A tryptophan on a β-strand is the landmark of this binding site on YhbS, a putative N-acetyltransferase from Paenibacillus. Around it lie aromatic, acidic and arginine side chains, which we approach with a helical minibinder of 71 residues.

Target sequence: MMTDINKIFIRNAVESEQDIIRAIVEEAYEEYARTMSDSMREEYNRRLVATLGIKESVERIVAESGGNIVGCVLLYHSTSSASERVVRNPGWAELRLLAVHPSTRGHGVGALLVQECIRRAQVNGERAIGLHTKDEMHSAVRLYERLGFTRFQDLDFSPASGVLLKGYCYNLDNR

Starting binder: MSSFYQLLADPAEAELVREMFFLRMLYKEETDPEKKEEIKEAMEEAVEERRESGEVSEEYAEQMARKYIPQ

Modelled complex:
């Protein structure tokens, strides 16, 4: 039961909330999306829809305040069959698409969502949480570092788009 | 605010690099030759699964194999 008007409640999204979650991500990221060409923006939107699709190994976590969704994050668990053949326990989790509605920024919603991902990865026995971002996302990088994520260069990669994504890691083995 | 640029990568591309890096770390830590071979095979399977399904391009699959799979 939630419902204190200042209380943030963290829970899994339900399937009917996909459009709401997409809208929050779009609003939170608008300033970056406006710099894309029309064709890049269309591809970005297609990838956003694909990323928000329901998969067994992905938890869609939302932050709710006063009955409204004000933030979201995706937590990817390690479930590759190749990894399971080699390691019986889950390997690394991945945090993606952390978004906080612009009107609620500065109230700790992002931190709560990330901390919930850390707790769930710990409970699931995963060894670490990774994420990728770029330096231009200054407030997100500051948040990750404040919460204990550290730069992890070996996780860097350049996707087919040619953009270098910088890796960050939260190690769970010594926690 | 967050990981906006992760959306410039296909979900499958991001998942593959994470898995390949993790398996490479396990390979480096392992001392049992038979287990090292199993880890190497897991890396090969991870790349091949995504190549065969079309989740990643042939070029990306080759790049990941060259970057991570031990000789």
């Amino acid at each position: 039961m939630m419902t204190d008007i200042n209380k943030i409640f963290i829970r899994n999204a339900v399937e009917s909330e996909q459009d709401i979650i997409r809208a929050i991500v779009e609003e939170a990221y608008e300033e970056y999306a406006r710099t894309m060409s029309d064709s890049m923006r269309e591809e970005y939107n297609r990838r956003l829809v694909a990323t928000l699709g329901i998969k067994e190994s992905v938890e869609r976590i939302v932050a709710e305040s006063g009955g409204n969704i004000v933030g979201c994050v995706l937590l990817y668990h390690s479930t590759s069959s190749a990894s399971e053949r080699v390691v019986r326990n889950p390997g690394w989790a991945e945090l993606r698409l952390l978004a906080v509605h612009p009107s609620t920024r500065g109230h700790g919603v992002g931190a709560l969502l990330v901390q919930e991902c850390i707790r769930r990865a710990q409970v699931n026995g995963e060894r670490a949480i990774g994420l990728h971002t770029k330096d231009e996302m200054h407030s997100a990088v500051r948040l990750y570092e404040r919460l204990g994520f550290t730069r992890f260069q070996d996780l860097d990669f350049s996707p087919a788009s040619g953009v270098l994504l910088k890796g960050y890691c939260y190690n769970l083995d010594n926690r | 605010m967050s990981s906006f640029y992760q959306l410039l990568a296909d979900p499958a591309e991001a998942e593959l690099v994470r898995e390949m890096f993790f398996l490479r770390m396990l390979y480096k830590e392992e001392t049992d030759p038979e287990k090292k071979e199993e880890i190497k095979e897991a890396m090969e399977e991870a790349v091949e699964e995504r190549r065969e399904s079309g989740e990643v391009s042939e070029e990306y699959a080759e790049q990941m194999a060259r970057k991570y799979i031990p000789q």

Every structure and binding effect here is computed rather than measured. The tryptophan is target Trp92, and the binder's second helix lies against it. Mutated residues always belong to the binder, and their contact partners to the target. Each mutant is built on the current lead, initially the starting binder.

## Mutant 1: Glu19Ala and Phe21Leu

In helix 2, Glu19 hydrogen-bonds to target Ser80 and Ser83, while Phe21 nestles among Trp92, Phe152, Asp154 and Leu155. According to the prediction, this mutant binds worse than the current lead.

The binder shifts, Ala19 has no lasting contact, and Leu21 keeps only Leu155. Lost hydrogen bonds, lost aromatic packing or both could be responsible.

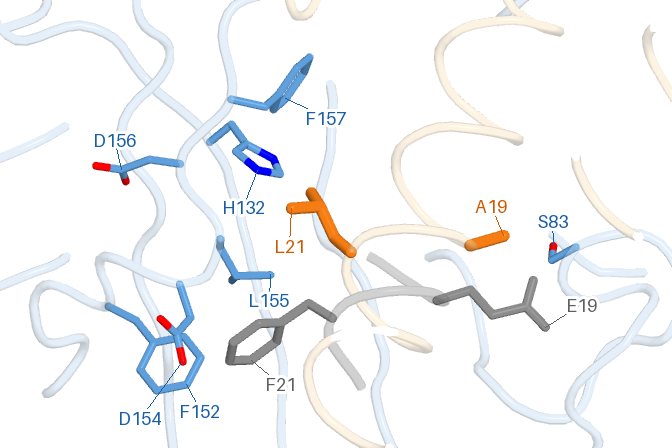
Glu19Ala and Phe21Leu, with old side chains gray and new ones orange, appear beside target Ser83, Phe152 and Leu155 in blue. Here and below, any dashes link polar atoms that lie close in one sampled model; the text counts only contacts that most of the models share.

## Mutant 2: Leu23Pro and Arg24Asn

Further along helix 2, Leu23 rests on target Ser83, and Arg24 has no regular partner. The doubly mutated form is predicted to grip the target less tightly.

No reliable bound structure emerges. Proline lacks the backbone NH that a helix needs and may distort this one, although its effect cannot be separated from that of Asn24.

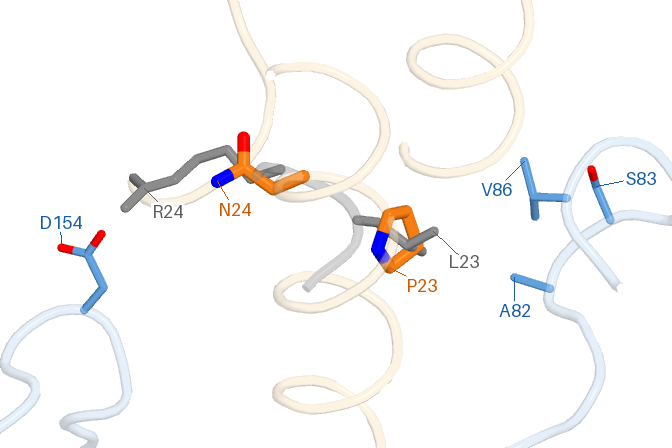
Leu23Pro and Arg24Asn are shown with target Ser83, Val86 and Asp154.

## Mutant 3: Glu13Trp

Glu13, early in helix 2, touches target Pro159 and hydrogen-bonds to the backbone of Ala160. Tryptophan here likely makes a poorer binder than the current lead.

The mutant's placement is uncertain, so we can only suppose that the bulky ring fits badly beside this target loop.

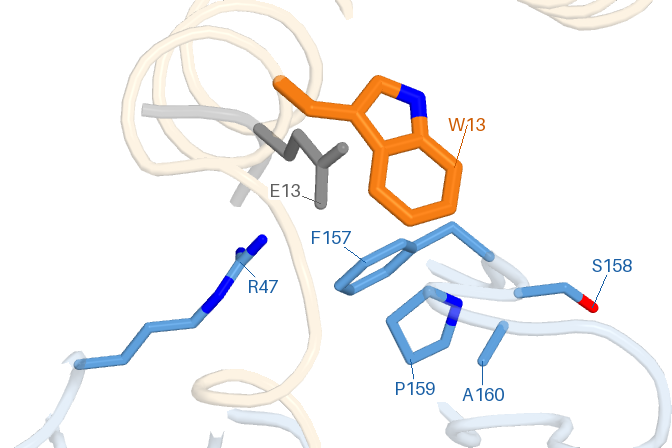
Glu13Trp is shown with target Pro159 and Ala160.

## Mutant 4: Glu13Tyr and Arg18Asp

Glu13 now changes together with Arg18, which forms a salt bridge with target Glu94 and a hydrogen bond to the Trp92 backbone. Once both mutations are made, the modelled interaction is severely undermined.

Again there is no trustworthy pose. Aspartate might be repelled by Glu94, and an aromatic ring at position 13 may carry its own cost.

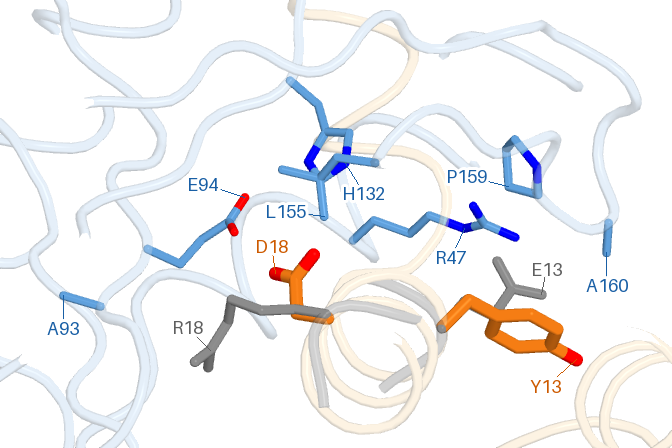
Glu13Tyr and Arg18Asp are laid onto the earlier pose, near target Glu94 and Pro159.

## Mutant 5: Val17Arg and Phe22His

In helix 2, Val17 contacts target Phe157, and Phe22 lies against Val87, Gly91, Trp92 and Arg127. With these mutations, predicted affinity climbs, and the mutant becomes the current lead.

In a shifted pose, Arg17 keeps Phe157 and adds a salt bridge to Glu94. His22 meets Ser78, Ser81 and Pro90 and hydrogen-bonds to the Trp92 backbone. Both seem suited to their partly polar surroundings, but neither can take the credit alone.

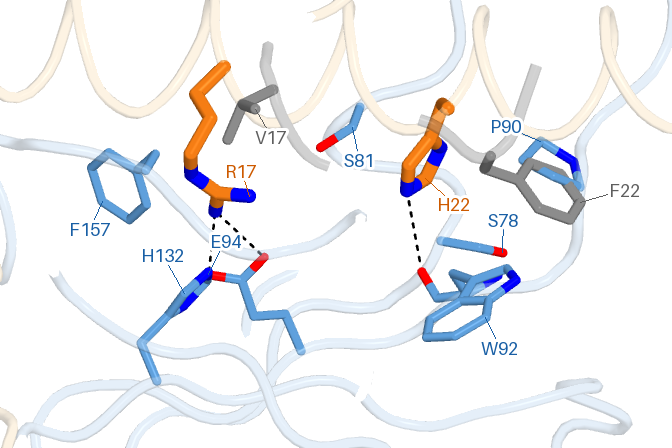
Val17Arg and Phe22His are shown with target Trp92, Glu94 and Phe157.

## Mutant 6: Met25His

Met25, in helix 2, lies across target Trp92, Phe152 and Asp154. The prediction has the histidine variant binding far worse than the current lead.

His25 retains Trp92 and hydrogen-bonds to Arg127, but lets go of Phe152 and Asp154. A flexible, nonpolar chain probably fills this aromatic patch better than a polar ring.

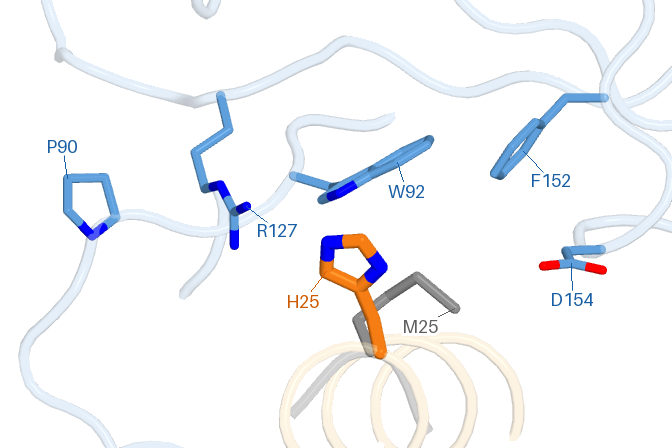
Met25His is shown with target Trp92, Arg127 and Phe152.

## Mutant 7: Lys28Arg

Lys28, late in helix 2, forms a salt bridge with target Asp154. The arginine form is expected to hold the target less tightly.

The bridge survives, so the local contacts do not explain the result. Elsewhere, binder Ser3 and Gln6 lose contacts, which may contribute.

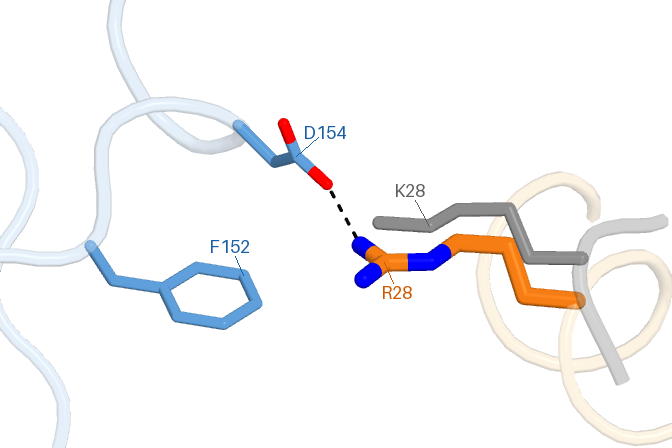
Lys28Arg is shown with target Phe152 and Asp154.

## Mutant 8: Arg24His

Arg24 still has no steady partner on the target. Histidine in its place likely gives a better binder, and the mutation is carried forward.

His24 sits against target Asp154 and hydrogen-bonds to it. The compact ring plausibly holds a donor in place more readily than the long, mobile arginine does.

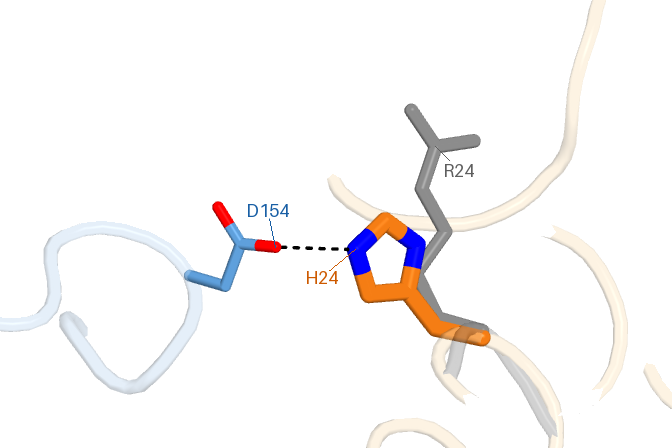
Arg24His is shown with target Asp154.

## Mutant 9: Asp10Ser

Asp10, in the loop between helices 1 and 2, lies close to target Glu43. Once serine replaces it, the computed interaction is strengthened, giving a new current lead.

Ser10 only grazes target Arg47. The gain therefore probably comes from relieving repulsion between two carboxylates.

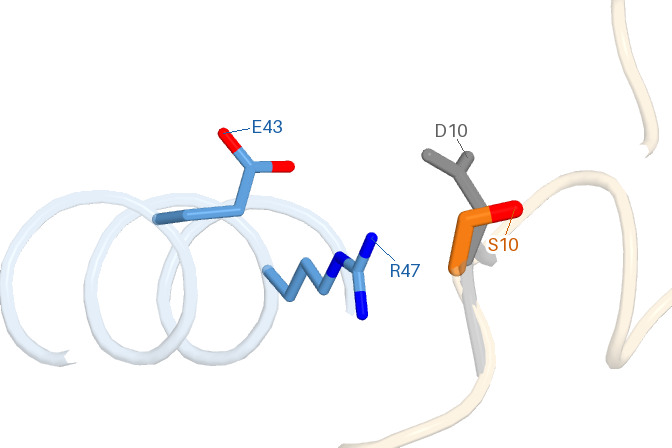
Asp10Ser is shown with target Glu43 and Arg47.

## Mutant 10: Glu30Asp and Ile39Leu

Loop residue Glu30 forms a salt bridge with target Arg88, which Ile39 of helix 3 just brushes. With both mutations, predicted affinity is essentially preserved. As with any tie, the current lead stays.

Asp30 keeps the bridge, and Leu39 has no stable contact. Conserving the charge appears to be enough.

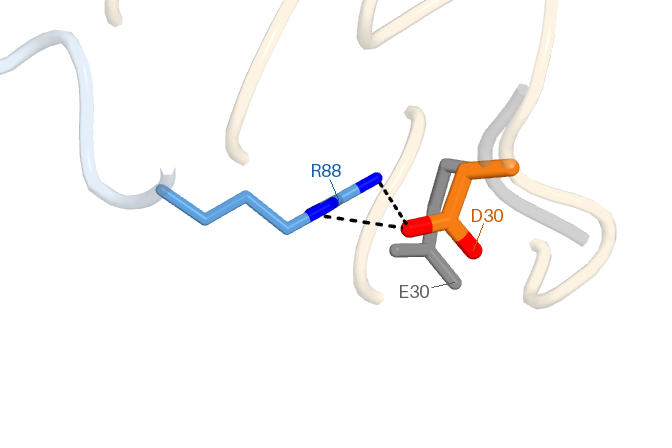
Glu30Asp is shown with target Arg88.

## Mutant 11: Ala42Met

Ala42, in helix 3, touches target Arg85. According to the prediction, the methionine variant binds about as well as the current lead.

Met42 meets the same arginine and finds no new partner, so its extra bulk seems to add little.

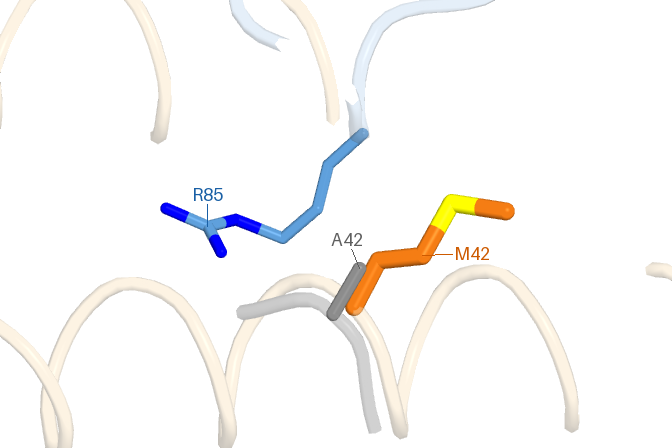
Ala42Met is shown with target Arg85.

## Mutant 12: Phe21Leu and Glu29Lys

Phe21 occupies the patch beside target Trp92, and Glu29, at the end of helix 2, pairs with Arg127. This form is predicted to grip far less tightly.

Leu21 again keeps only Leu155, while Lys29 puts a positive charge against Arg127. Both changes plausibly hurt. The repeated loss of packing casts suspicion on Phe21Leu, though neither mutant isolates it.

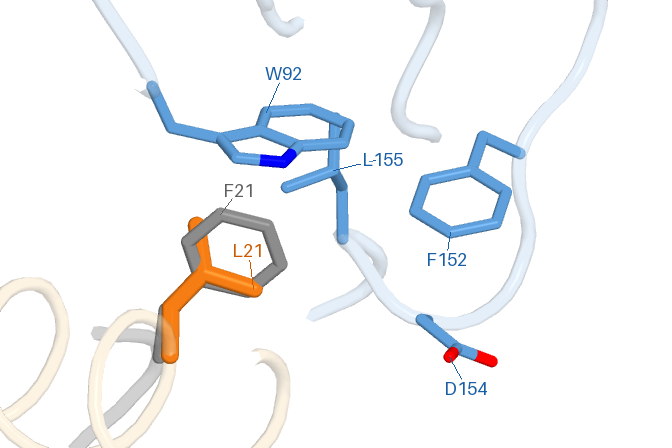
Phe21Leu is shown with target Trp92, Phe152, Asp154 and Leu155.

## Mutant 13: Glu45Trp and Glu49Asp

On helix 3, Glu45 skims target Arg85, and Glu49 forms a salt bridge with it. The double mutant is likely on par with the current lead.

Trp45 leans on Arg85, while the shorter Asp49 loses the bridge. The changes may offset each other, or these contacts may matter little.

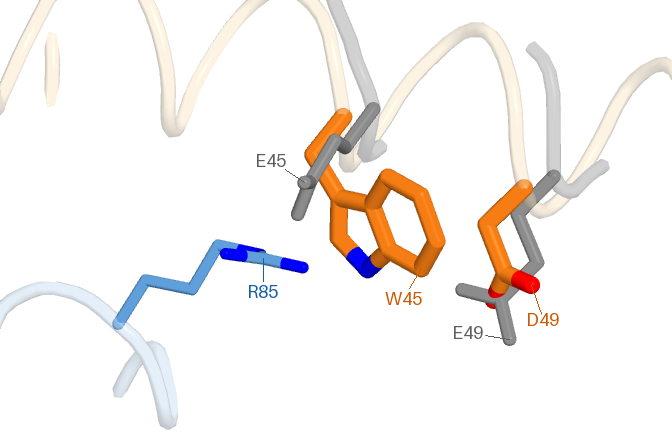
Glu45Trp and Glu49Asp are shown with target Arg85.

## Mutant 14: Leu26Ala

Leu26, in helix 2, rests against target Arg88 and Pro90. Once it is trimmed to alanine, the modelled interaction remains much as in the current lead.

Ala26 scarcely reaches Arg88, and binder His22 loses its hydrogen bonds. Apparently neither the leucine nor those bonds are essential.

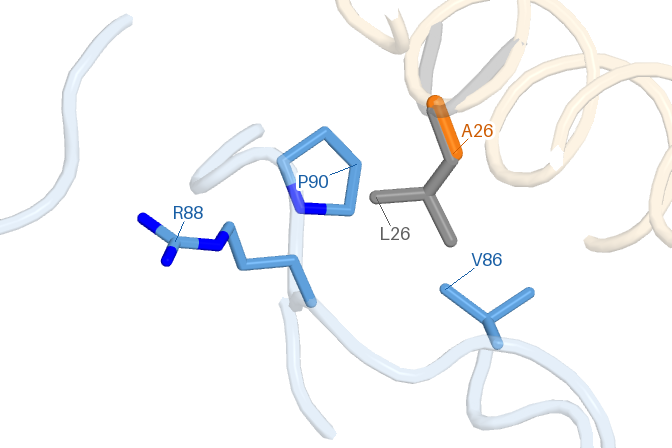
Leu26Ala is shown with target Arg88 and Pro90.

## Mutant 15: Arg18Glu

In the current lead, Arg18 contacts target Tyr76, hydrogen-bonds to Ser80 and pairs with Glu94. With its charge reversed, predicted affinity holds roughly steady.

Glu18 forms a salt bridge with target Arg96 instead, so either charge seems able to find a partner. Negative charge alone is thus a doubtful explanation for mutant 4, which had a shorter acid, a second mutation and a different background.

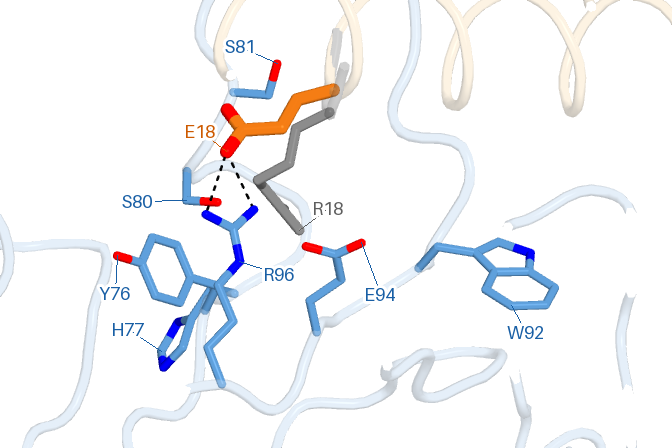
Arg18Glu is shown with target Tyr76, Glu94 and Arg96.

## Mutant 16: Arg17Tyr

Arg17 bridges to target Glu94 and lies along Phe157. The tyrosine variant is computed to bind far worse than the current lead.

Tyr17 keeps Phe157 and hydrogen-bonds to His132 and the Leu155 backbone, but the salt bridge is gone. The new contacts apparently cannot replace that charge pair.

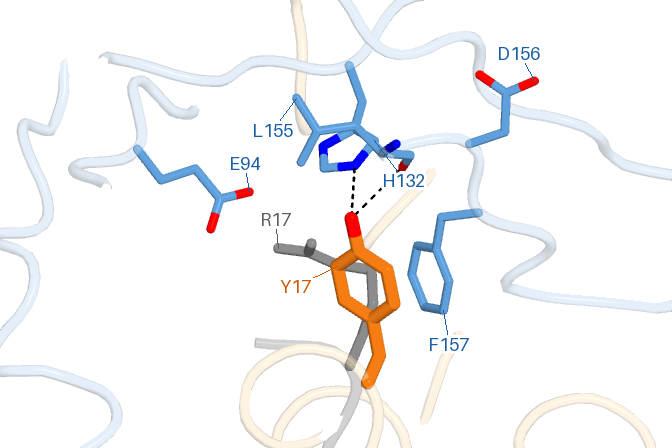
Arg17Tyr is shown with target Glu94, His132 and Phe157.

## Mutant 17: Leu8Val and Ala14Met

Leu8, in helix 1, fits against target Pro159, Ala160 and Val163, and its backbone hydrogen-bonds to Arg47. Ala14, in helix 2, lightly touches Arg96. With both mutated, predicted affinity falls sharply.

Val8 now contacts Tyr44 and Arg47, Met14 presses on Tyr76 and Arg96, and binder Tyr5 loses target Lys134 and Met137. The shorter valine, the larger methionine or both may unseat helix 1.

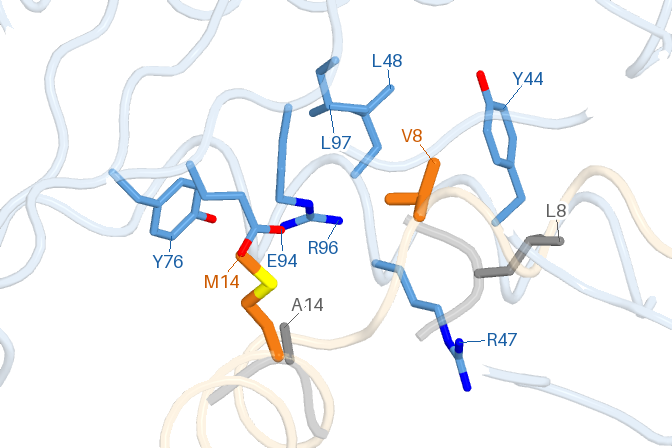
Leu8Val and Ala14Met are shown near target Tyr44, Arg47, Tyr76 and Arg96, with the old binder laid onto the new pose.

## Mutant 18: Ser10Arg

Loop residue Ser10 makes only glancing contact with target Arg47. The arginine form is predicted to grip about as tightly.

Arg10 also hardly touches Arg47. This supports the inference that removing the acid is what matters at position 10.

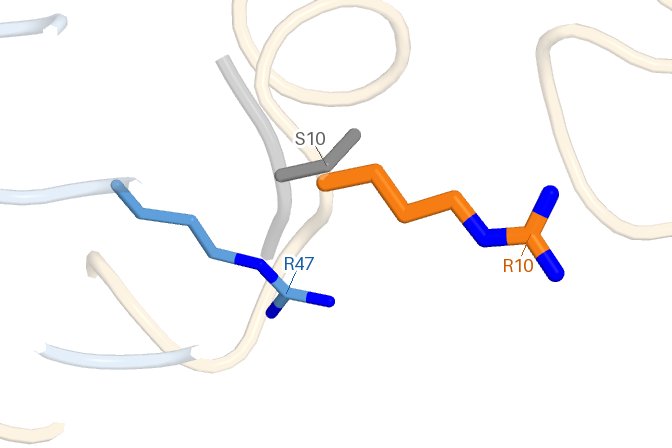
Ser10Arg is shown with target Arg47.

## What this target wants

The best design overall is mutant 9, which carries Asp10Ser, Val17Arg, Phe22His and Arg24His. It is predicted to bind far better than the starting binder, and its interface is modelled with confidence.

Final binder: MSSFYQLLASPAEAELRREMFHLHMLYKEETDPEKKEEIKEAMEEAVEERRESGEVSEEYAEQMARKYIPQ

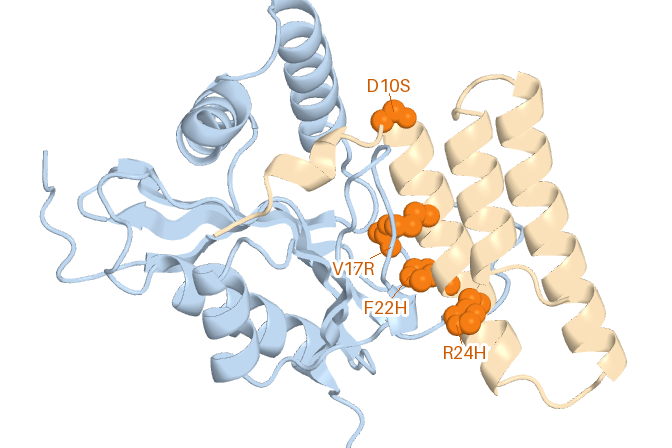
The final complex shows the target in pale blue and the binder in pale orange, with side chains that differ from the start as orange spheres.

The predictions favor an interface centered on binder helix 2. They prefer arginine at 17 to pair with target Glu94, histidine at 24 and lysine at 28 beside Asp154, and nonpolar methionine at 25 against Trp92 and Phe152. Paired mutations suggest, less firmly, keeping aromatic Phe21, polar Glu19 and His22, and an acid at 29 facing target Arg127. In helix 1, binder Phe4, Tyr5, Leu7 and Leu8 supply hydrophobic packing, though none is tested alone.

Binder position 18 accepts arginine or glutamate, and the changes tried at 26, at 30 and in helix 3 make little predicted difference. The models argue against an acid at 10 near target Glu43 and a bulky ring at 13. More tentatively, they disfavor proline within helix 2 and a smaller residue at 8 combined with a larger one at 14.